Biochemist: The target is a gamma-glutamylcyclotransferase family protein from Bacillaceae: MDKVHRKFFIAYGSLMNVDKMVQVCPESYVFGWGSIQDFELEGRALENLKSSAGCNVPVVLYSITAEDEIELASFFDLEVYRKVELNVILTDVNDMVAPYSADYYREGIKGLVYIMKHGKMVNRSPRLLVILLNFLL

The starting nanobody is: QVQLQESGGGLVEAGGSLRLSCLGSGLTSKFNQVGWFRQAPGKEREFVASILSGSGSANYADSVKGRFTISRDNAKNTVYLQMSSLKPEDTAVYYCAGLIIGRQKVWGQGTQVTVSS

Backbone model:
């Protein structure tokens, strides 16, 4: 059995674009699609998540390697972002890589996500709306 | 409009080999992942193999590991499935599929593979 360790990564912004994600993380693949509960998108030049009761953010859940995680740390600039773990409620799973499980739909799945450090200023912008609309379309 | 077209199916004796091709048209360079599925009469469609567009890393169903090899030629917009040591239970219609932006999975029309004993 291959012992390569993989983690889940949650993309809510520009890395929802699979072409961009593959350029940053060559071993990454889509595990599934879903949402994060009680957050909303925010940002202007930089993308972020803000706690917001009752709101949901559509996301892509990726499977990544340790090498991919290193590349993400460079992409996100850890002077601005912090890495945290959030729960994703999946609406669909990629049948090319994962067996279906009711647990993925009912309890969700934990993944790594980058959110701006406390105290950074973020403005809502039309760009974030366009990213979200492109995902839904 | 993105489309996929399979070719290379046919009749082959058990123990033989075939190579399937999946030709893409349109914006096929945007696929994150391309793969093969198969469906035998009266059975559900099952995963066979897939390949990542970025790294070229492959994934295989247990039933075909060591016998089938998936590969790609990006210049020709083509993904291949080299099938070796074929068995009668490999008889099925083989479908190519690709994942693109927005969760859309694009399917080919299918190509018949028949393995005679």
């Amino acid at each position: 059995m291959d012992k390569v360790h993989r983690k889940f990564f949650i993309a809510y912004g520009s890395l929802m674009n699979v072409d961009k994600m593959v350029q940053v993380c060559p071993e990454s693949y889509v595990f599934g699609w879903g949402s994060i509960q009680d957050f909303e998108l925010e940002g202007r030049a930089l993308e972020n998540l803000k706690s917001s009761a009752g709101c949901n953010v559509p996301v892509v859940l990726y499977s990544i390697t340790a090498e991919d995680e290193i590349e993400l740390a460079s992409f996100f600039d850890l002077e601005v972002y912090r890495k945290v773990e959030l729960n994703v409620i999946l609406t669909d799973v990629n049948d090319m890589v994962a067996p279906y499980s009711a647990d993925y739909y009912r309890e969700g799945i934990k993944g790594l996500v980058y959110i701006m450090k406390h105290g950074k200023m973020v403005n809502r912008s039309p760009r974030l709306l366009v990213i979200l609309l492109n995902f839904l379309l | 409009q993105v489309q996929l077209q399979e070719s290379g199916g046919g009749l082959v004796e058990a123990g033989g080999s075939l190579r399937l091709s999946c030709l893409g048209s349109g914006l096929t360079s945007k696929f994150n992942q391309v793969g093969w599925f198969r469906q035998a009469p009266g059975k559900e469609r099952e995963f066979v193999a897939s390949i990542l567009s970025g790294s070229g890393s492959a994934n295989y169903a247990d039933s075909v590991k060591g016998r089938f090899t998936i590969s790609r030629d990006n210049a020709k917009n083509t993904v291949y499935l080299q099938m070796s040591s074929l068995k009668p239970e490999d008889t099925a219609v083989y479908y190519c599929a690709g994942l693109i932006i927005g969760r859309q999975k694009v399917w080919g029309q299918g190509t018949q593979v028949t393995v005679s004993s």

Structural biologist: The structures and the effect of each replacement are inferred by computation, not measured.

Biochemist: Numbering sequentially along each chain, is the binder's Asn32→Tyr good or bad for binding?

Structural biologist: Very good, by prediction. In CDR1, Asn32 rests against target Val18, while tyrosine reaches Val30 too. Bridging two hydrophobic side chains probably explains the gain, although binder Leu52 loses contact with target Glu27. This variant becomes the reference, the design we build on and compare against.

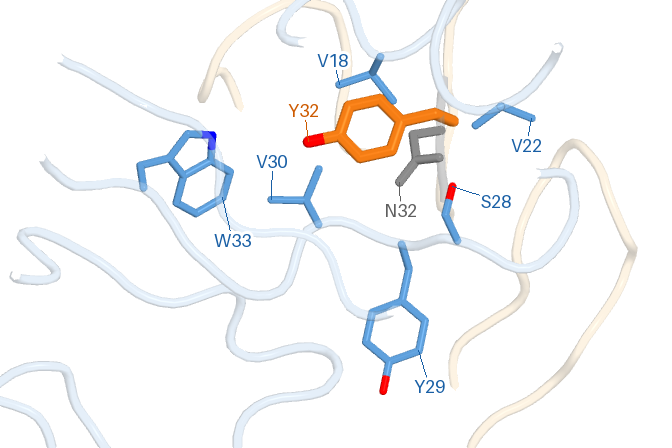
Asn32→Tyr, with the old side chain gray, the new one orange, and target residues including Val18 and Val30 blue. These views use one predicted model apiece and draw its polar contacts as dashes; only those that persist from model to model count as bonds in the text.

Biochemist: Is Leu52→Asn an upgrade or a downgrade?

Structural biologist: A predicted downgrade. This CDR2 leucine lies against target Tyr29; asparagine instead hydrogen-bonds to the backbone of target Ser28. That bond apparently cannot repay the lost nonpolar packing.

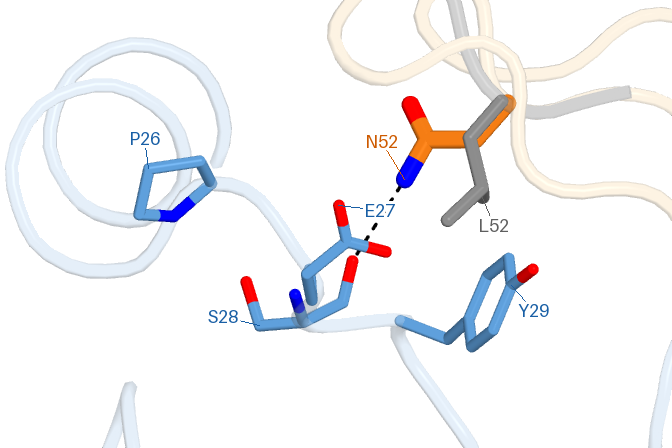
Leu52→Asn beside target Ser28 and Tyr29.

Biochemist: Give me a call on Ile101→Leu: keep, cut, or indifferent?

Structural biologist: Keep; predicted binding improves. Neither side chain at this CDR3 position touches the target consistently, so the contacts don't explain why. The reference now carries Tyr32 and Leu101.

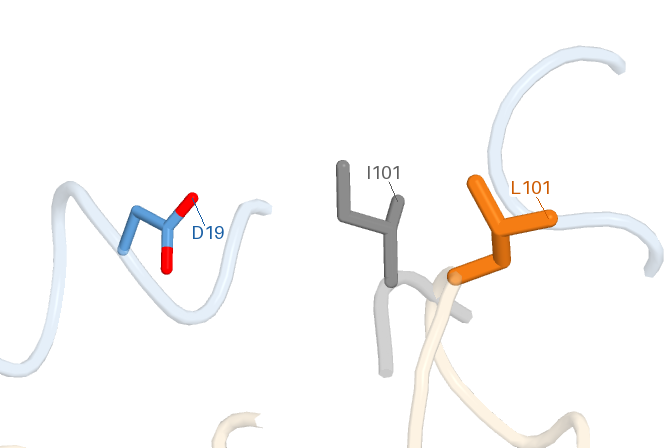
Ile101→Leu with target Asp19.

Biochemist: Does Arg103→Leu make a stronger binder than the reference, or a weaker one?

Structural biologist: A weaker one, as modelled. Arg103 in CDR3 leans on target Trp33 and forms a salt bridge with Asp92. Leucine touches target Val30, Trp33, Asp92, Val93 and Asn94 but has no charge, suggesting that the salt bridge outweighs broader contact.

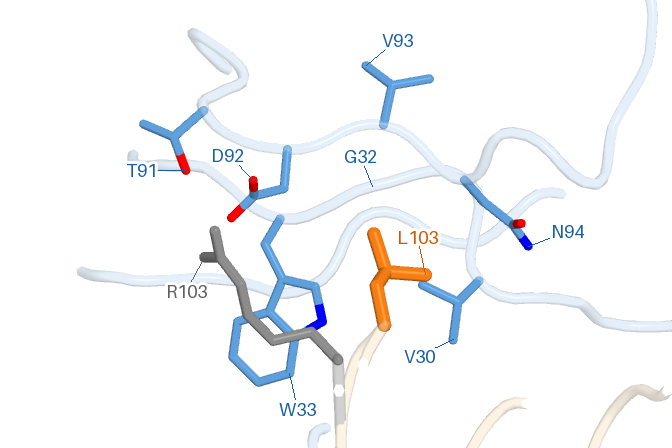
Arg103→Leu among target Val30, Trp33, Asp92, Val93 and Asn94.

Biochemist: Good or bad for binding: Gly54→Arg?

Structural biologist: Neither, in the prediction. The CDR2 glycine grazes target Val22, and arginine settles against Val22 and Gln23. The added contact may only offset the cost of ordering a flexible side chain. Gly54 stays.

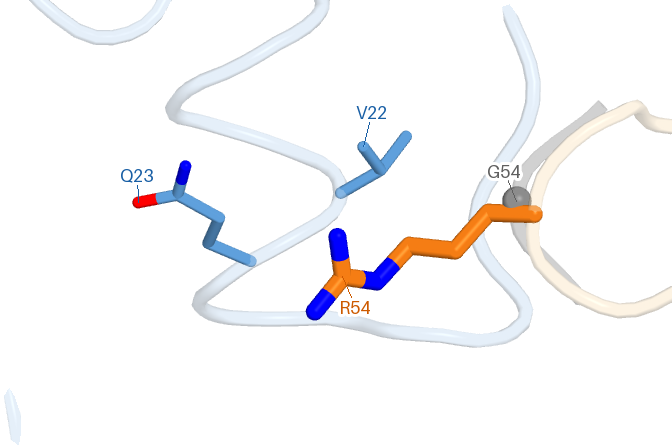
Gly54→Arg near target Val22 and Gln23.

Biochemist: Upgrade or downgrade for Tyr32→Arg?

Structural biologist: A steep computed downgrade. Arginine holds on to target Val18 but loses Val30, and a new hydrogen bond from binder Ser55 to target Glu27 doesn't rescue it. Asparagine also misses Val30, which supports the idea that spanning both valines matters.

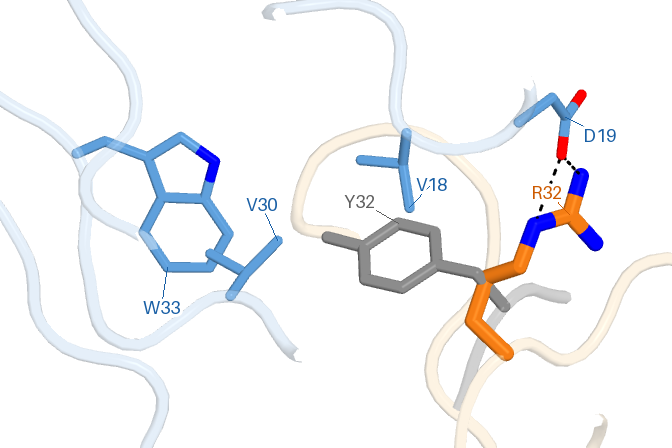
Tyr32→Arg with target Val18, Asp19, Val30 and Trp33.

Biochemist: What's your call on Ile100→Thr?

Structural biologist: Cut; expected binding worsens sharply. Neither residue has a lasting target contact. Binder Tyr32 even gains a hydrogen bond to the target's Val30 backbone, and binder Leu101 meets target Val18, so the contacts leave the loss unexplained. Perhaps isoleucine supports the shape of CDR3.

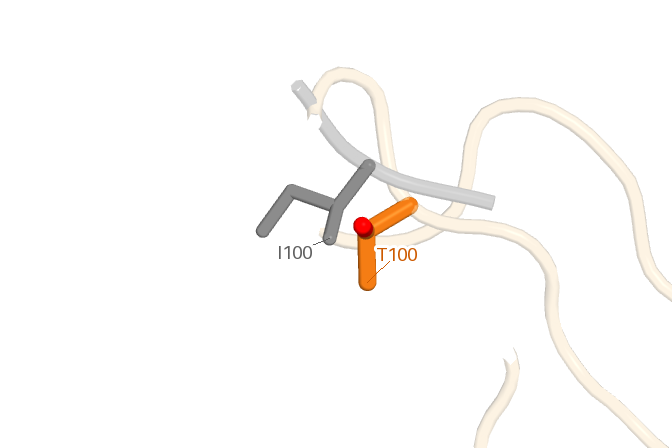
Ile100→Thr, with no target residue close enough to draw.

Biochemist: Is the Arg103→Ala variant stronger or weaker?

Structural biologist: Weaker, by prediction. Alanine still touches target Trp33 but cannot pair with Asp92. As with leucine, the missing charge is the likely cost.

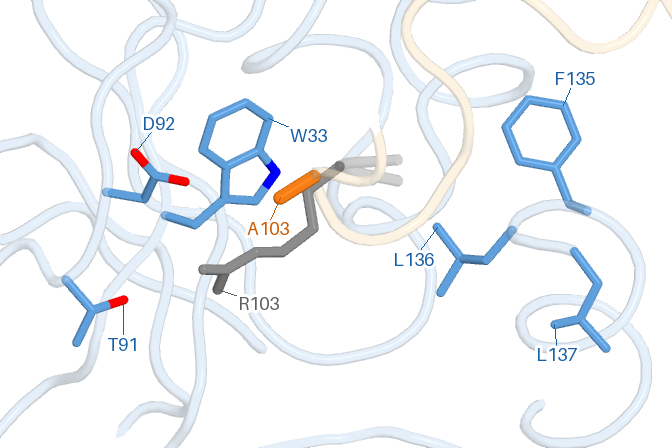
Arg103→Ala near target Trp33 and Asp92.

Biochemist: And Arg103→Trp, good or bad?

Structural biologist: Very bad for modelled binding. Contact with target Trp33 survives, but the salt bridge to Asp92 goes. The rigid, bulky ring finds no new partner and may be harder to accommodate than leucine or alanine.

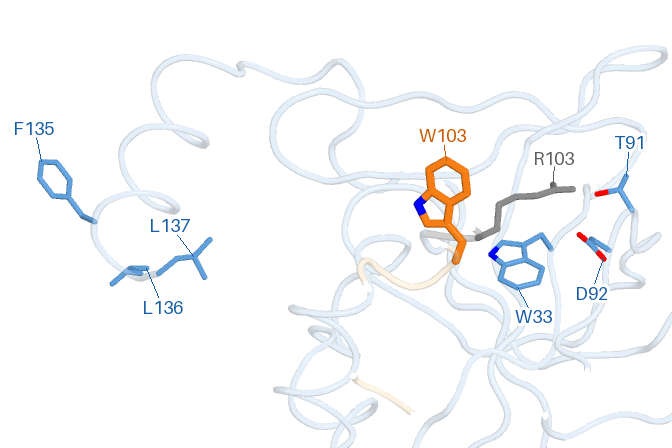
Arg103→Trp with target Trp33, Thr91 and Asp92.

Biochemist: Is Leu52→Ile an upgrade or a downgrade?

Structural biologist: A downgrade in the prediction. Both isomers contact target Tyr29, but binder Ser57 loses its hydrogen bond to target Glu27. Branching closer to the backbone may nudge CDR2, so hydrophobicity alone seems insufficient here.

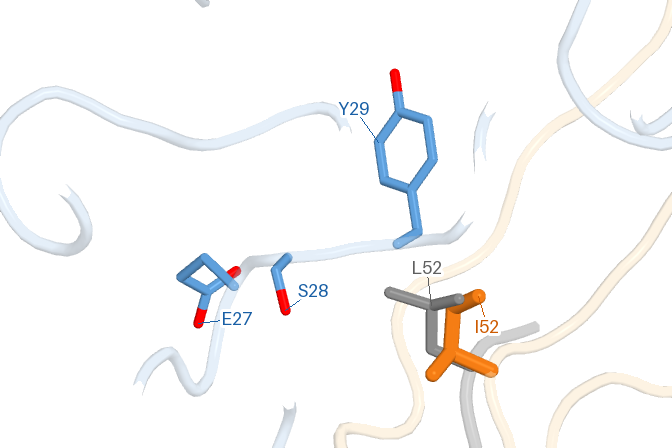
Leu52→Ile beside target Glu27, Ser28 and Tyr29.

Biochemist: Keep, cut, or indifferent on Ser50→Tyr?

Structural biologist: Cut; predicted binding is far worse. Ser50 in CDR2 nestles against target Met96 and hydrogen-bonds to its backbone. With tyrosine, the binder cannot be placed reliably, so the new contacts are unknown. The ring plausibly overfills the space.

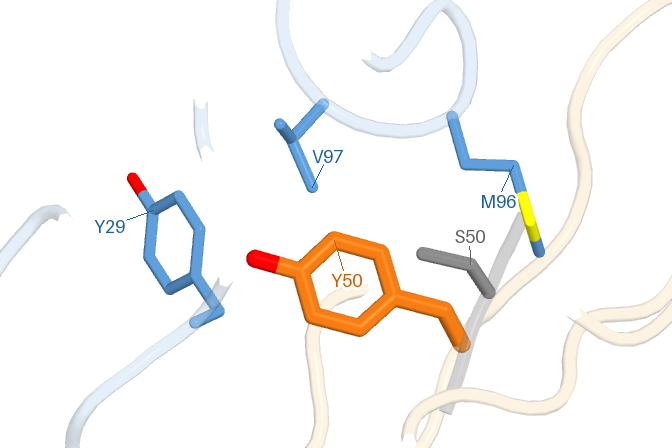
Ser50→Tyr with target Tyr29, Met96 and Val97.

Biochemist: Which describes Arg103→Gly, stronger or weaker than the reference?

Structural biologist: Much weaker, as computed. Glycine loses the salt bridge to target Asp92 and only brushes Trp33, though binder Leu101 picks up target Asp19. Compared with alanine, it gives up more packing and may loosen the loop.

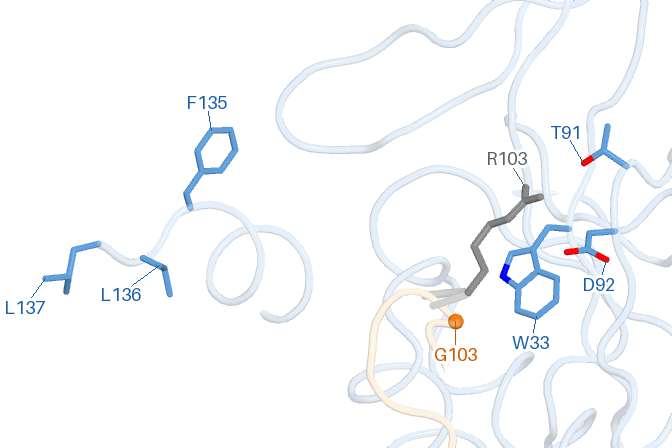
Arg103→Gly near target Trp33 and Asp92.

Biochemist: Is Ser55→Tyr good or bad for binding?

Structural biologist: Predicted to be very bad. This CDR2 serine skims target Pro26 and Glu27. Tyrosine presses against Glu27, but two hydrogen bonds disappear: binder Ser57 to target Glu27, and binder Asn59 to the target's Met96 backbone. Its bulk may displace the loop.

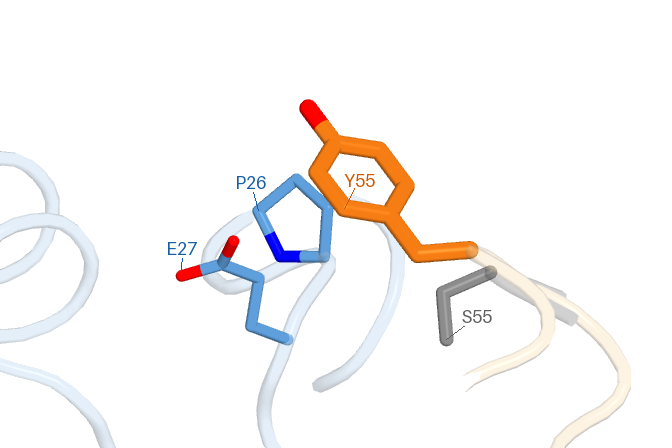
Ser55→Tyr beside target Pro26 and Glu27.

Biochemist: Would Gln33→Tyr be an upgrade or a downgrade?

Structural biologist: A large predicted downgrade. Gln33 in CDR1 hydrogen-bonds to target Asn94 and lies along Met96. The variant yields no trustworthy bound arrangement, so I can only infer that a rigid ring cannot reproduce the slender amide's fit.

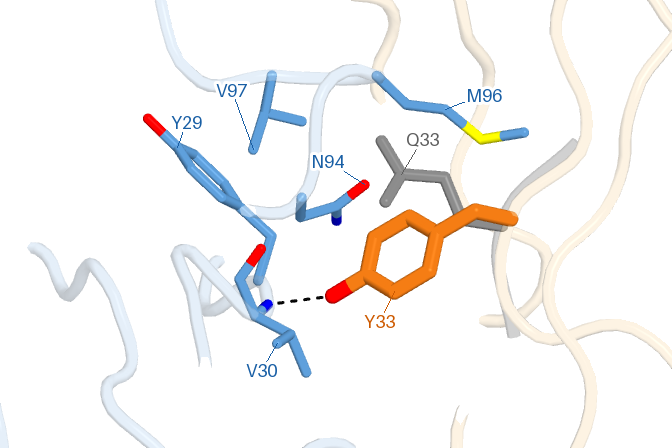
Gln33→Tyr among target Tyr29, Asn94 and Met96.

Biochemist: Your call on Ser55→Leu?

Structural biologist: Cut; modelled binding falls a long way. Leucine turns serine's light touch on target Pro26 and Glu27 into fuller contact, which doesn't itself explain the loss. Taken with tyrosine, it suggests that large side chains fit poorly beside this acidic loop.

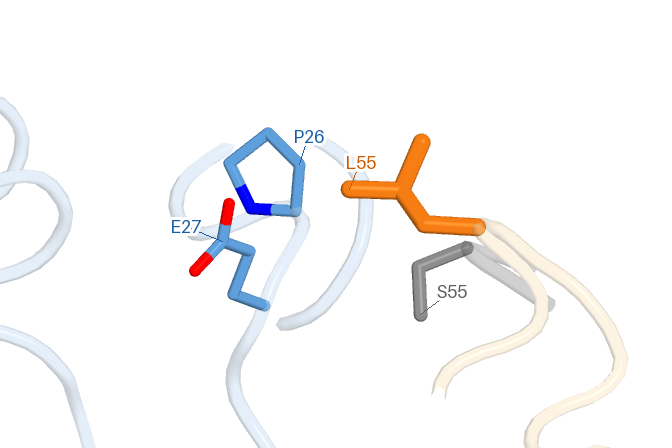
Ser55→Leu with target Pro26 and Glu27.

Biochemist: Stronger or weaker with Gly35→Asn?

Structural biologist: Far weaker, by prediction. Gly35 in CDR1 only just reaches target Met96, and with asparagine the binder's placement becomes uncertain. An added side chain may take up room that the methionine needs.

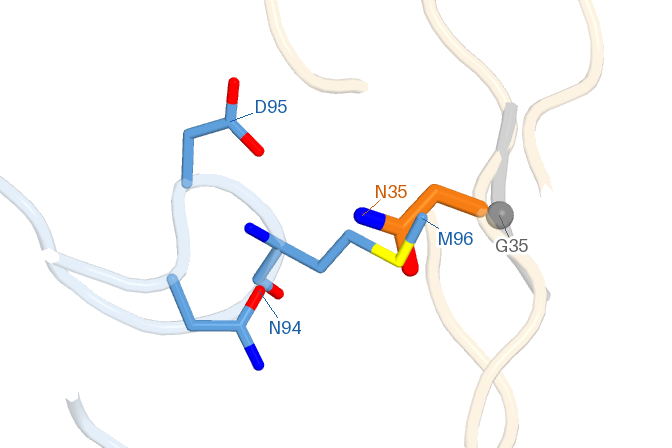
Gly35→Asn laid onto the reference's pose, with target Asn94, Asp95 and Met96.

Biochemist: Which design comes out best overall?

Structural biologist: The one carrying Asn32→Tyr + Ile101→Leu. It is predicted to bind far better than the start, with a confidently modelled interface.

Its sequence is: QVQLQESGGGLVEAGGSLRLSCLGSGLTSKFYQVGWFRQAPGKEREFVASILSGSGSANYADSVKGRFTISRDNAKNTVYLQMSSLKPEDTAVYYCAGLILGRQKVWGQGTQVTVSS

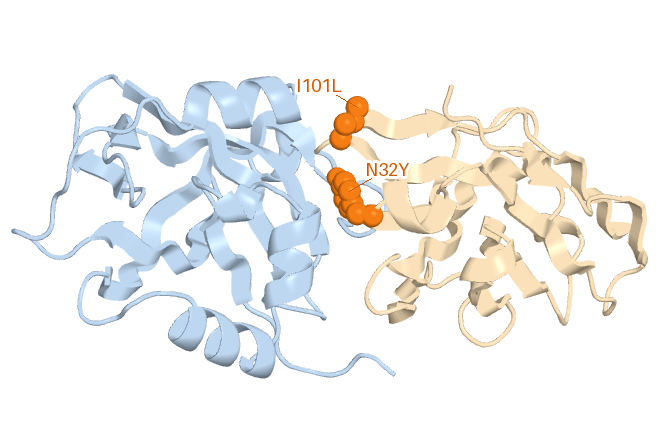
The whole final complex, with the target pale blue, the binder pale orange, and binder Tyr32 and Leu101 as orange spheres.

Biochemist: So what does this target want from a binder?

Structural biologist: The predictions favor a snug enclosure for target Met96, formed by binder Gln33, Ser50, Leu99 and the framework's Phe37 and Phe47. Polar side chains secure that target loop: binder Ser50 and Asn59 hydrogen-bond to the Met96 backbone, binder Gln33 bonds to target Asn94, and binder Lys105 pairs with target Asp95. Of these binder residues, only Gln33 and Ser50 are tested by replacement.

Around that core, they favor an aromatic ring at binder position 32 spanning target Val18 and Val30, leucine at 52 against target Tyr29, and serine at 57 bonding to target Glu27. At 103 they favor arginine, which offers both packing for target Trp33 and a charge for Asp92. Binder Ile100 and Leu101 are preferred too, for reasons the contacts don't reveal.

They argue against adding bulk at binder positions 33, 35, 50 and 55, making 100 polar, or trading the charge at 103 for extra contact.